Tuning a minibinder against a bacterial toxin

The target is a bacterial toxin, or possibly one domain of it, with this sequence: MQSMWSSVPSNTYTLAPLAEIDLEEIWFYTFQTWSFAQADNYFRDLLATFEALGAGDRTGRDVDVRPGYLKCPVGSHMVYFRERKDCIEIIRVLHQWQDISQNL

Its binding site is mostly helical, with a group of glutamates beside a stretch of aromatic and aliphatic side chains.

The starting design is a 63-residue minibinder that meets this site with its first two helices: SKKRLKKMLIRLIKFLKSKGKSEEEIREVLLKFYKFFAKLRGLSGEKEAEEAVDKVFELVDKQ

Predicted complex (target, then binder):
């Protein structure tokens, strides 16, 4: 059963539950560190990247330690996703310095 | 889940109070945060956002 969280904002991608949590933490960190306006701008870039990946306008690279996963950088973060039949599923959005063996 | 969003609101209240923000300023930020992330989760309702913010203020004020 697909989560309500993953289906609402777009037909081109869905968000896994952990990715939703990742996004909340990124927003809080960016807001706390910079400003509301910068958090808003950074988030617009993240969401635009999700749309582009889902539409096929951008592509990811293979994740060596997790066969079947793809990755795409956005700012200081890496978007980890999988391709599905009709869309992509955003699995995690992790800071580029995070250890993917522990978090993915 | 609504519980996680409320936990994030508590973190925001504490942070903004530490920066000397007024209750009105804090409330505005909390409402924007809740509405946005609730929408990402498929939840909606401006009334629900206001109720969640009110409840979180009550919790923080009792501590």
């Amino acid at each position: 059963m697909q989560s309500m969280w993953s289906s609402v904002p777009s037909n081109t991608y869905t968000l896994a539950p952990l990715a939703e949590i990742d996004l909340e933490e990124i927003w809080f960190y960016t807001f706390q560190t910079w400003s509301f306006a910068q958090a808003d701008n950074y988030f617009r870039d993240l969401l635009a990247t999700f749309e582009a990946l889902g539409a096929g306008d951008r592509t990811g690279r293979d994740v060596d330690v997790r066969p079947g996963y793809l990755k795409c950088p956005v700012g200081s973060h890496m978007v980890y996703f999988r391709e599905r039949k009709d869309c992509i599923e955003i699995i995690r959005v992790l800071h580029q310095w995070q250890d993917i063996s522990q978090n993915l | 889940s609504k519980k996680r969003l409320k936990k994030m609101l508590i973190r925001l209240i504490k942070f903004l109070k530490s920066k000397g923000k007024s209750e009105e300023e804090i409330r505005e930020v909390l409402l924007k945060f809740y509405k946005f992330f609730a929408k990402l989760r498929g939840l909606s309702g401006e009334k629900e956002a206001e109720e969640a913010v009110d409840k979180v203020f009550e919790l923080v004020d009792k501590q």

All structures and binding effects described here come from computation, and none has been measured in a laboratory. Each design is compared with the incumbent, the best design so far, and its mutations are carried forward only if it takes the incumbent's place.

What happens when the binder receives M8R in helix 1, R41M in helix 2 and G42D in the following loop?

Result: Predicted affinity is far lower, and no reliable binding arrangement emerges. In the incumbent, M8 rests against target E24 and F28, R41 forms a salt bridge with target E24, and G42 has no lasting contact. Disturbing both packing and charge pairing may be the cause, but the mutations cannot be judged separately.

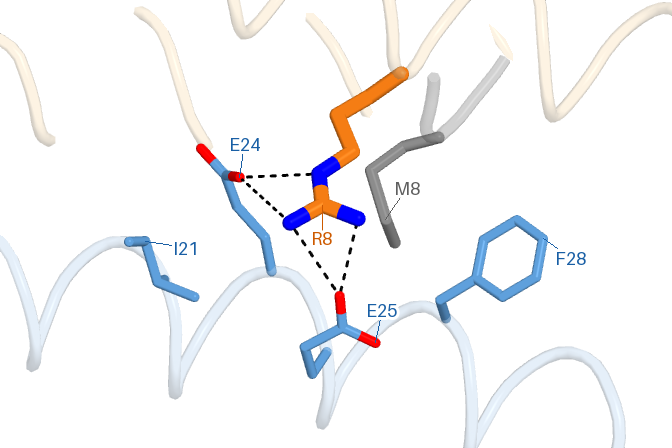
M8R is shown near target I21, E24, E25 and F28, with the old side chain gray, the new one orange and the target's residues blue. Dashes in these pictures mark polar contacts in a single prediction; the text counts only contacts that most of the models share.

How does the binder fare with R4K and R11L in helix 1, plus R41L in helix 2?

Result: It is predicted to bind much worse, and its placement on the target is uncertain. The original arginines all pair with target E24, E25 or both. The leucines remove positive charge facing this acidic patch, a plausible reason for the combined loss.

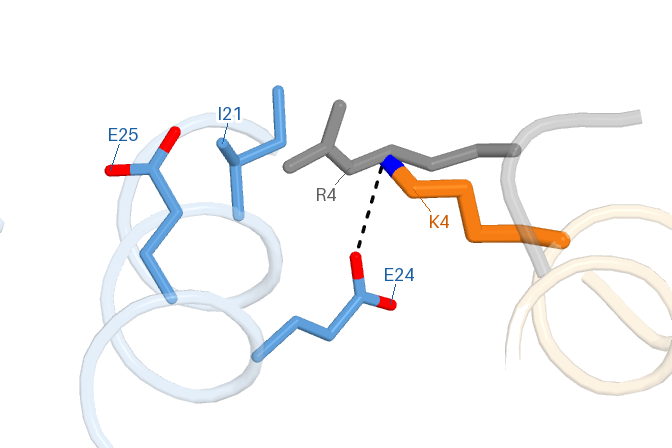
R4K is shown with target I21, E24 and E25.

What does K32L do in helix 2?

Result: Predicted affinity is about the same, so the incumbent stays. The lysine only grazes target F36, whereas leucine lies against target W5 and F36. Added hydrophobic contact does not automatically improve a design.

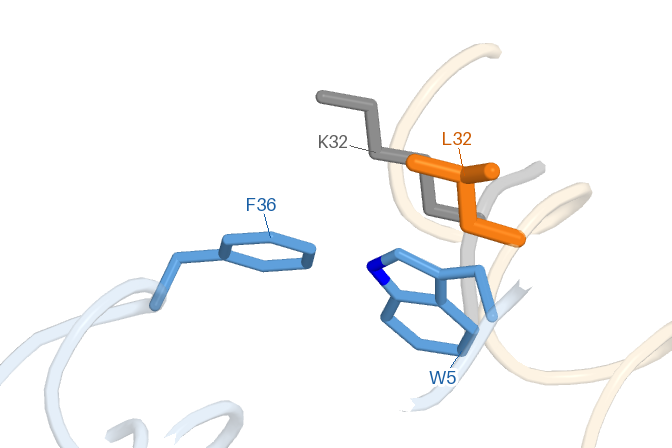
K32L appears beside target W5 and F36.

Farther along helix 2, what is the effect of L40Q?

Result: The mutation is computed to be unfavorable. Leucine nestles against target P9 and L15, while glutamine leaves them and just brushes target L47. A polar amide probably suits this nonpolar corner less well.

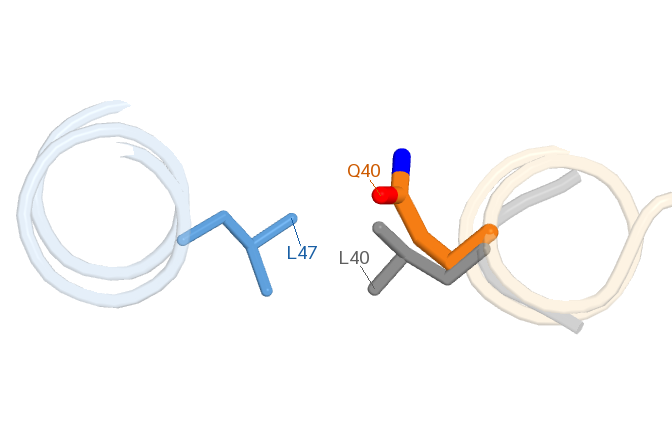
L40Q is shown with target L47, with the old binder laid onto the new pose.

What if F36L replaces a ring on the binder's helix 2 with a smaller side chain?

Result: This design is predicted to bind better and becomes the incumbent. The phenylalanine contacts target F43 and L47, and the leucine keeps F43 while trading L47 for W5. It remains hydrophobic and may fit more comfortably between the target's rings.

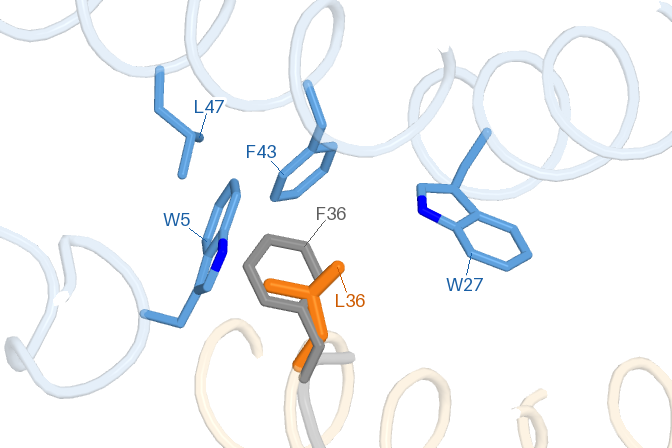
F36L is shown among target W5, W27, F43 and L47.

With L36 now in the binder, how does V29L in helix 2 compare?

Result: Predicted affinity is lower. Valine sits against target F31, but the longer leucine meets target F36 instead. Both side chains are nonpolar, so the difference probably lies in shape.

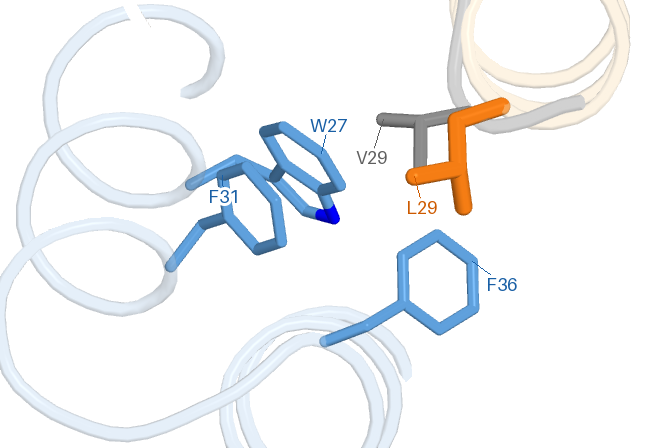
V29L appears with target W27, F31 and F36.

What follows when F37Y adds a hydroxyl to a ring in helix 2?

Result: The design is predicted to bind far worse. F37 lies among target L23, E24, W27 and F43, whereas the tyrosine meets target M4 and W5 as the binder shifts position. Binder R4 loses its salt bridge to target E25, binder L36 leaves target F43, and binder L40 trades target L15 for L47. Binder K39 also approaches the like-charged target R44. The original pocket seems unable to accommodate the hydroxyl.

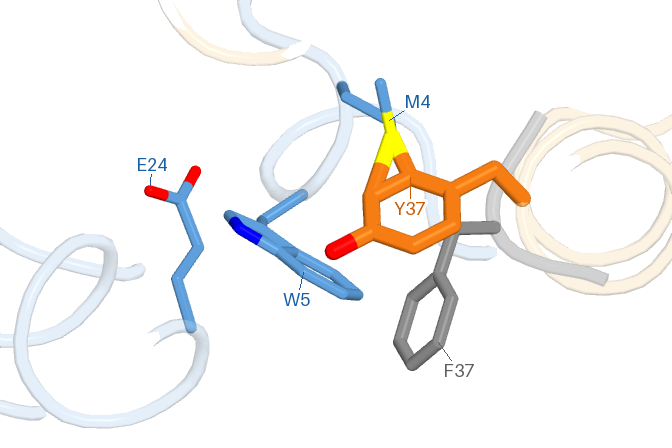
F37Y is shown with target M4, W5 and E24, with the old binder laid onto the new pose.

How do R4Y and L16I in helix 1 work together with R41W in helix 2?

Result: The combination is computed to be strongly unfavorable. Y4 keeps contact with target I21 and hydrogen-bonds to E25, and I16 still touches target F31. W41 lies against target E20 and E24. The salt bridges from binder positions 4 and 41 are gone, however, which may be costly, although no single mutation can be blamed.

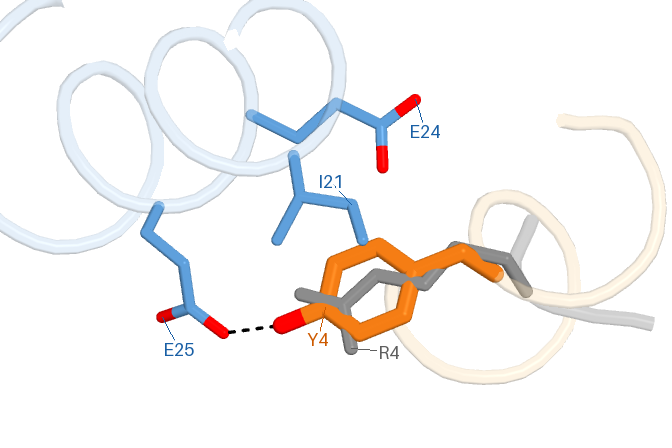
R4Y is shown beside target I21, E24 and E25.

What difference does L5M make in helix 1?

Result: Predicted binding is essentially unchanged, and L5 stays. Leucine only skims target E24, and methionine finds no consistent partner, as might be expected at the rim of an interface.

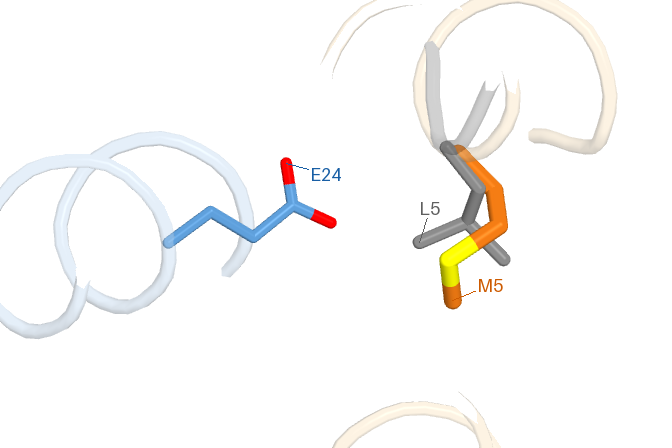
L5M appears with target E24.

What comes of reversing a charge in helix 2 with K39D?

Result: The mutation is computed to be roughly neutral and is not kept. Lysine leans on target W5, while aspartate makes no lasting contact, so that interaction appears to contribute little.

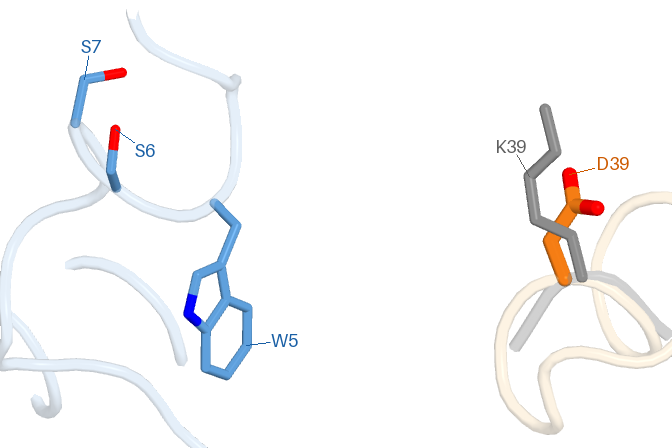
K39D is shown near target W5, S6 and S7.

What if L12F and L16F in helix 1 accompany F37D in helix 2?

Result: Predicted affinity is much lower, with no dependable model of the complex. In the incumbent, L12 touches target W27, F28 and F31, and L16 also touches F31. Larger rings could crowd that surface, while aspartate would bring a charge to the largely hydrophobic pocket that binder F37 fills. Either or both could be responsible.

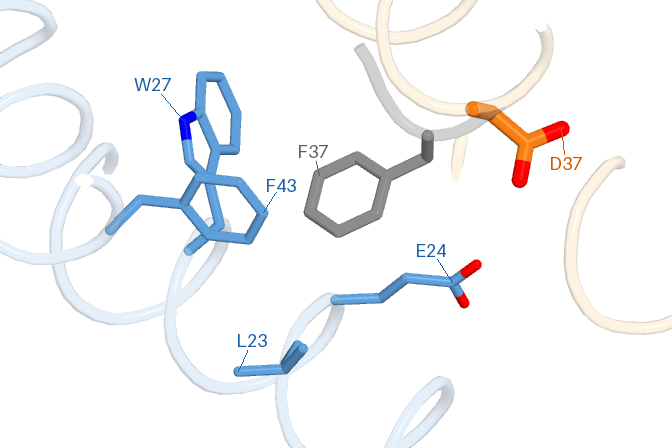
F37D is shown with target L23, E24, W27 and F43, with the variant laid onto the earlier design's pose.

How does F33L in helix 2 affect the interface?

Result: The binder is predicted to bind worse. Both side chains contact target W27, but leucine may cover its broad ring less effectively. Binder R41 also loses a salt bridge with target E20, so the cost may extend beyond the mutated position.

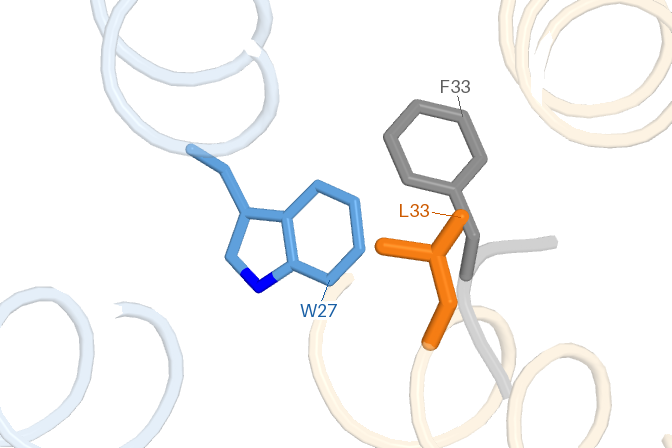
F33L appears beside target W27.

What happens when F37H puts a smaller, more polar ring in helix 2?

Result: The change is computed to be unfavorable. Histidine retains target W27 and F43 but gives up L23 and E24. Elsewhere, binder S1 gains a backbone hydrogen bond to target E20, and binder L36 reaches target D40. These gains apparently do not offset the poorer pocket filling, the lost salt bridge from binder R4 to target E25, and the separation of binder V29 from target F31.

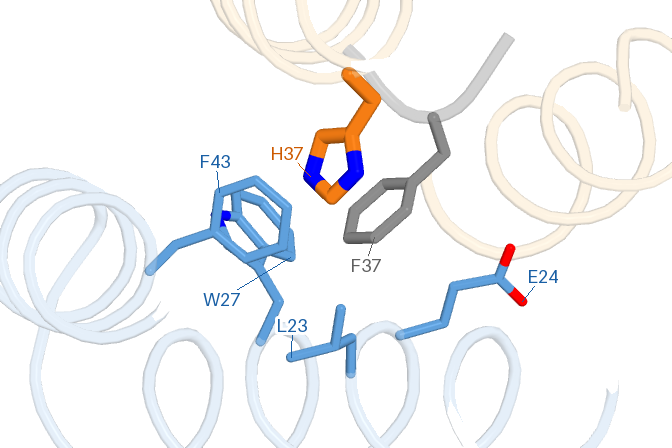
F37H is shown among target L23, E24, W27 and F43.

What does the charge reversal R11E do in helix 1?

Result: Predicted affinity is far lower. Arginine pairs with target E25 and lies along target F28, whereas glutamate loses the pairing and scarcely reaches the ring. Repulsion from the acidic patch probably adds to the lost packing.

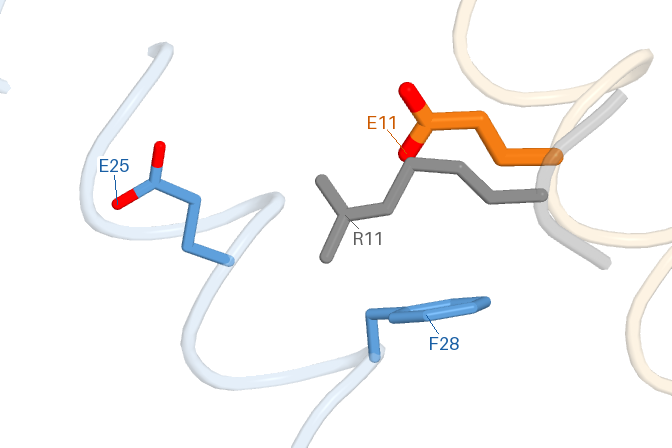
R11E appears with target E25 and F28.

Near the start of helix 1, what is the effect of R4H?

Result: Predicted affinity is higher, and H4 joins L36 in the new incumbent. Histidine keeps the contact with target I21 and replaces the salt bridges to E24 and E25 with hydrogen bonds, while also resting against E25. Binder M8 now reaches target E25, and binder F33 reaches target E24. The compact polar ring may let the surfaces settle closer together.

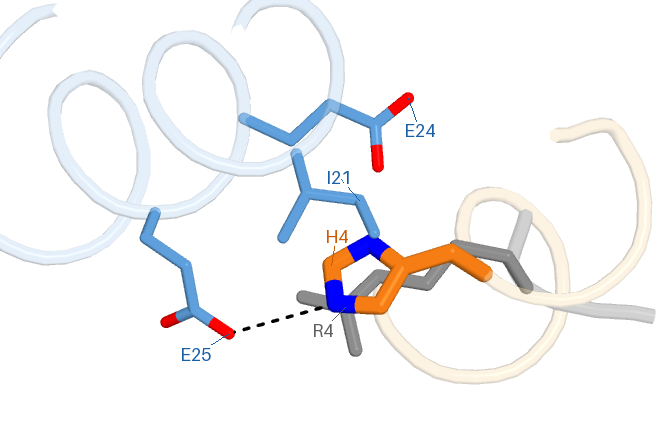
R4H is shown with target I21, E24 and E25.

How does this incumbent respond to R11K in helix 1?

Result: It is predicted to bind about equally well, so R11 remains. Lysine preserves the contact with target F28 but not the salt bridge to target E25. Taken with R11E, this suggests that positive charge, packing on the ring or both matter more than that particular bridge.

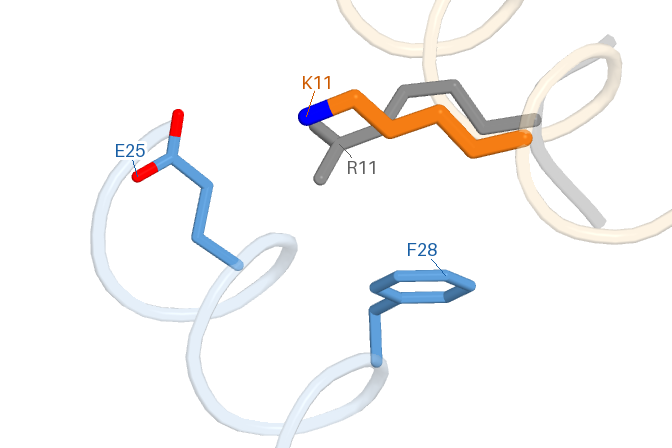
R11K appears beside target E25 and F28.

What does S1R do in the loop at the binder's N terminus?

Result: The design is predicted to bind worse. Serine makes only glancing contact with target E20 and E24, and arginine forms a salt bridge with E20. The contacts do not explain the loss.

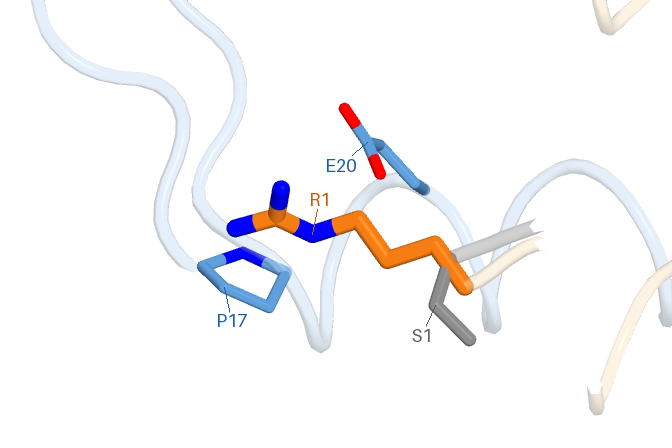
S1R is shown near target P17 and E20.

How does F37H fare now that the binder carries H4?

Result: Predicted affinity is again lower. This time histidine holds target E24 as well as W27 and F43, but still misses L23. The repeated loss suggests that the pocket prefers a nonpolar ring that reaches this leucine.

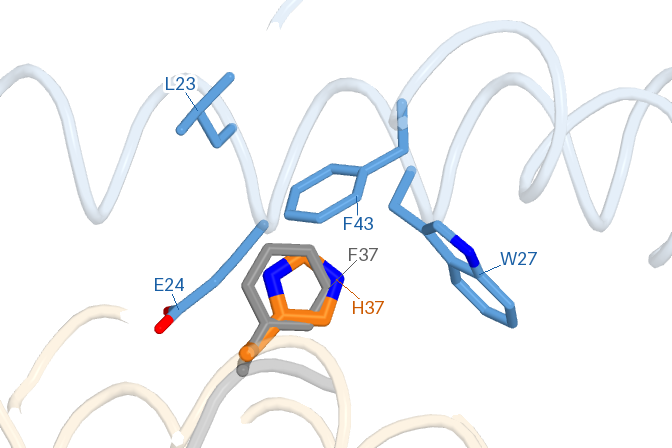
F37H appears with target L23, E24, W27 and F43.

What happens when K6V and L12I in helix 1 are combined with K32Y in helix 2?

Result: The design is predicted to bind better, and all three mutations are kept. Position 6 has no stable target contact before or after. I12 retains target F28 but lets go of W27 and F31. Where K32 touches only target F36, tyrosine also meets target W27 and hydrogen-bonds to target D40. A ring with a polar tip plausibly suits that mixed surface, but its contribution cannot be separated from the others.

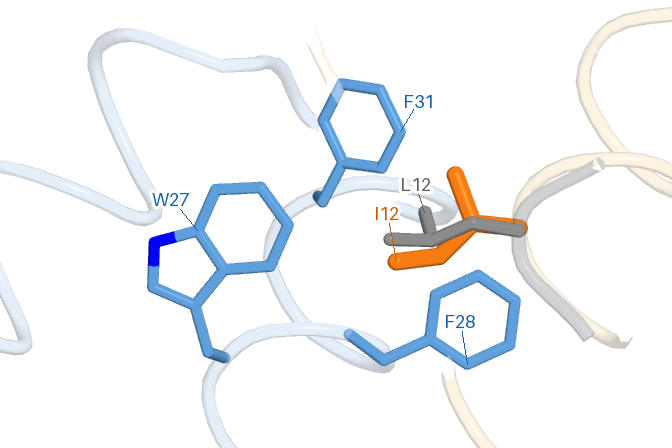
L12I is shown with target W27, F28 and F31.

This design is the best overall and is predicted to bind far better than the starting one. It carries R4H, K6V, L12I, K32Y and F36L: SKKHLVKMLIRIIKFLKSKGKSEEEIREVLLYFYKLFAKLRGLSGEKEAEEAVDKVFELVDKQ

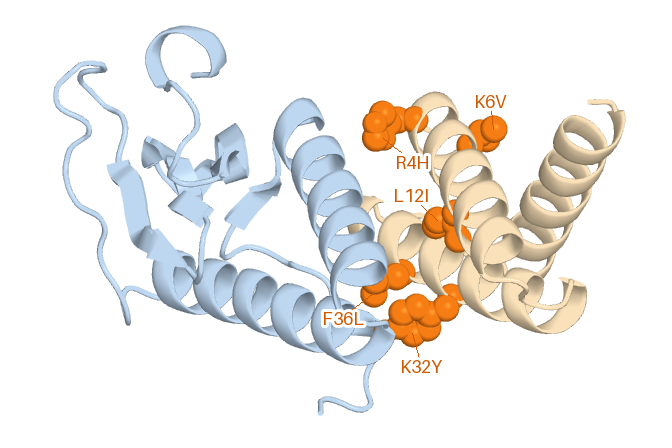
The whole final complex is shown with the target pale blue, the binder pale orange and the side chains that differ from the start as orange spheres.

Against the target's acidic patch of E20, E24 and E25, the predictions favor positive or hydrogen-bonding side chains. The binder supplies histidine at 4, arginine or lysine at 11, and arginine at 41, although that last position is only ever changed alongside others.

Against the target's hydrophobic stretch, they favor carefully sized nonpolar side chains. Binder M8, I12, F15 and L16 cover target F28 and F31 from helix 1. On helix 2, the preferred residues are valine at 29, phenylalanine at 33 and 37, and leucine at 36 and 40. Tyrosine at 32 links the target's rings to its D40 as part of a favorable combination, while binder positions 5 and 39 tolerate the changes tried.

The predictions argue against a negative charge at binder position 11, polar groups at 37 or 40, leucine at 29 or 33, arginine at 1, and removing several interface arginines at once.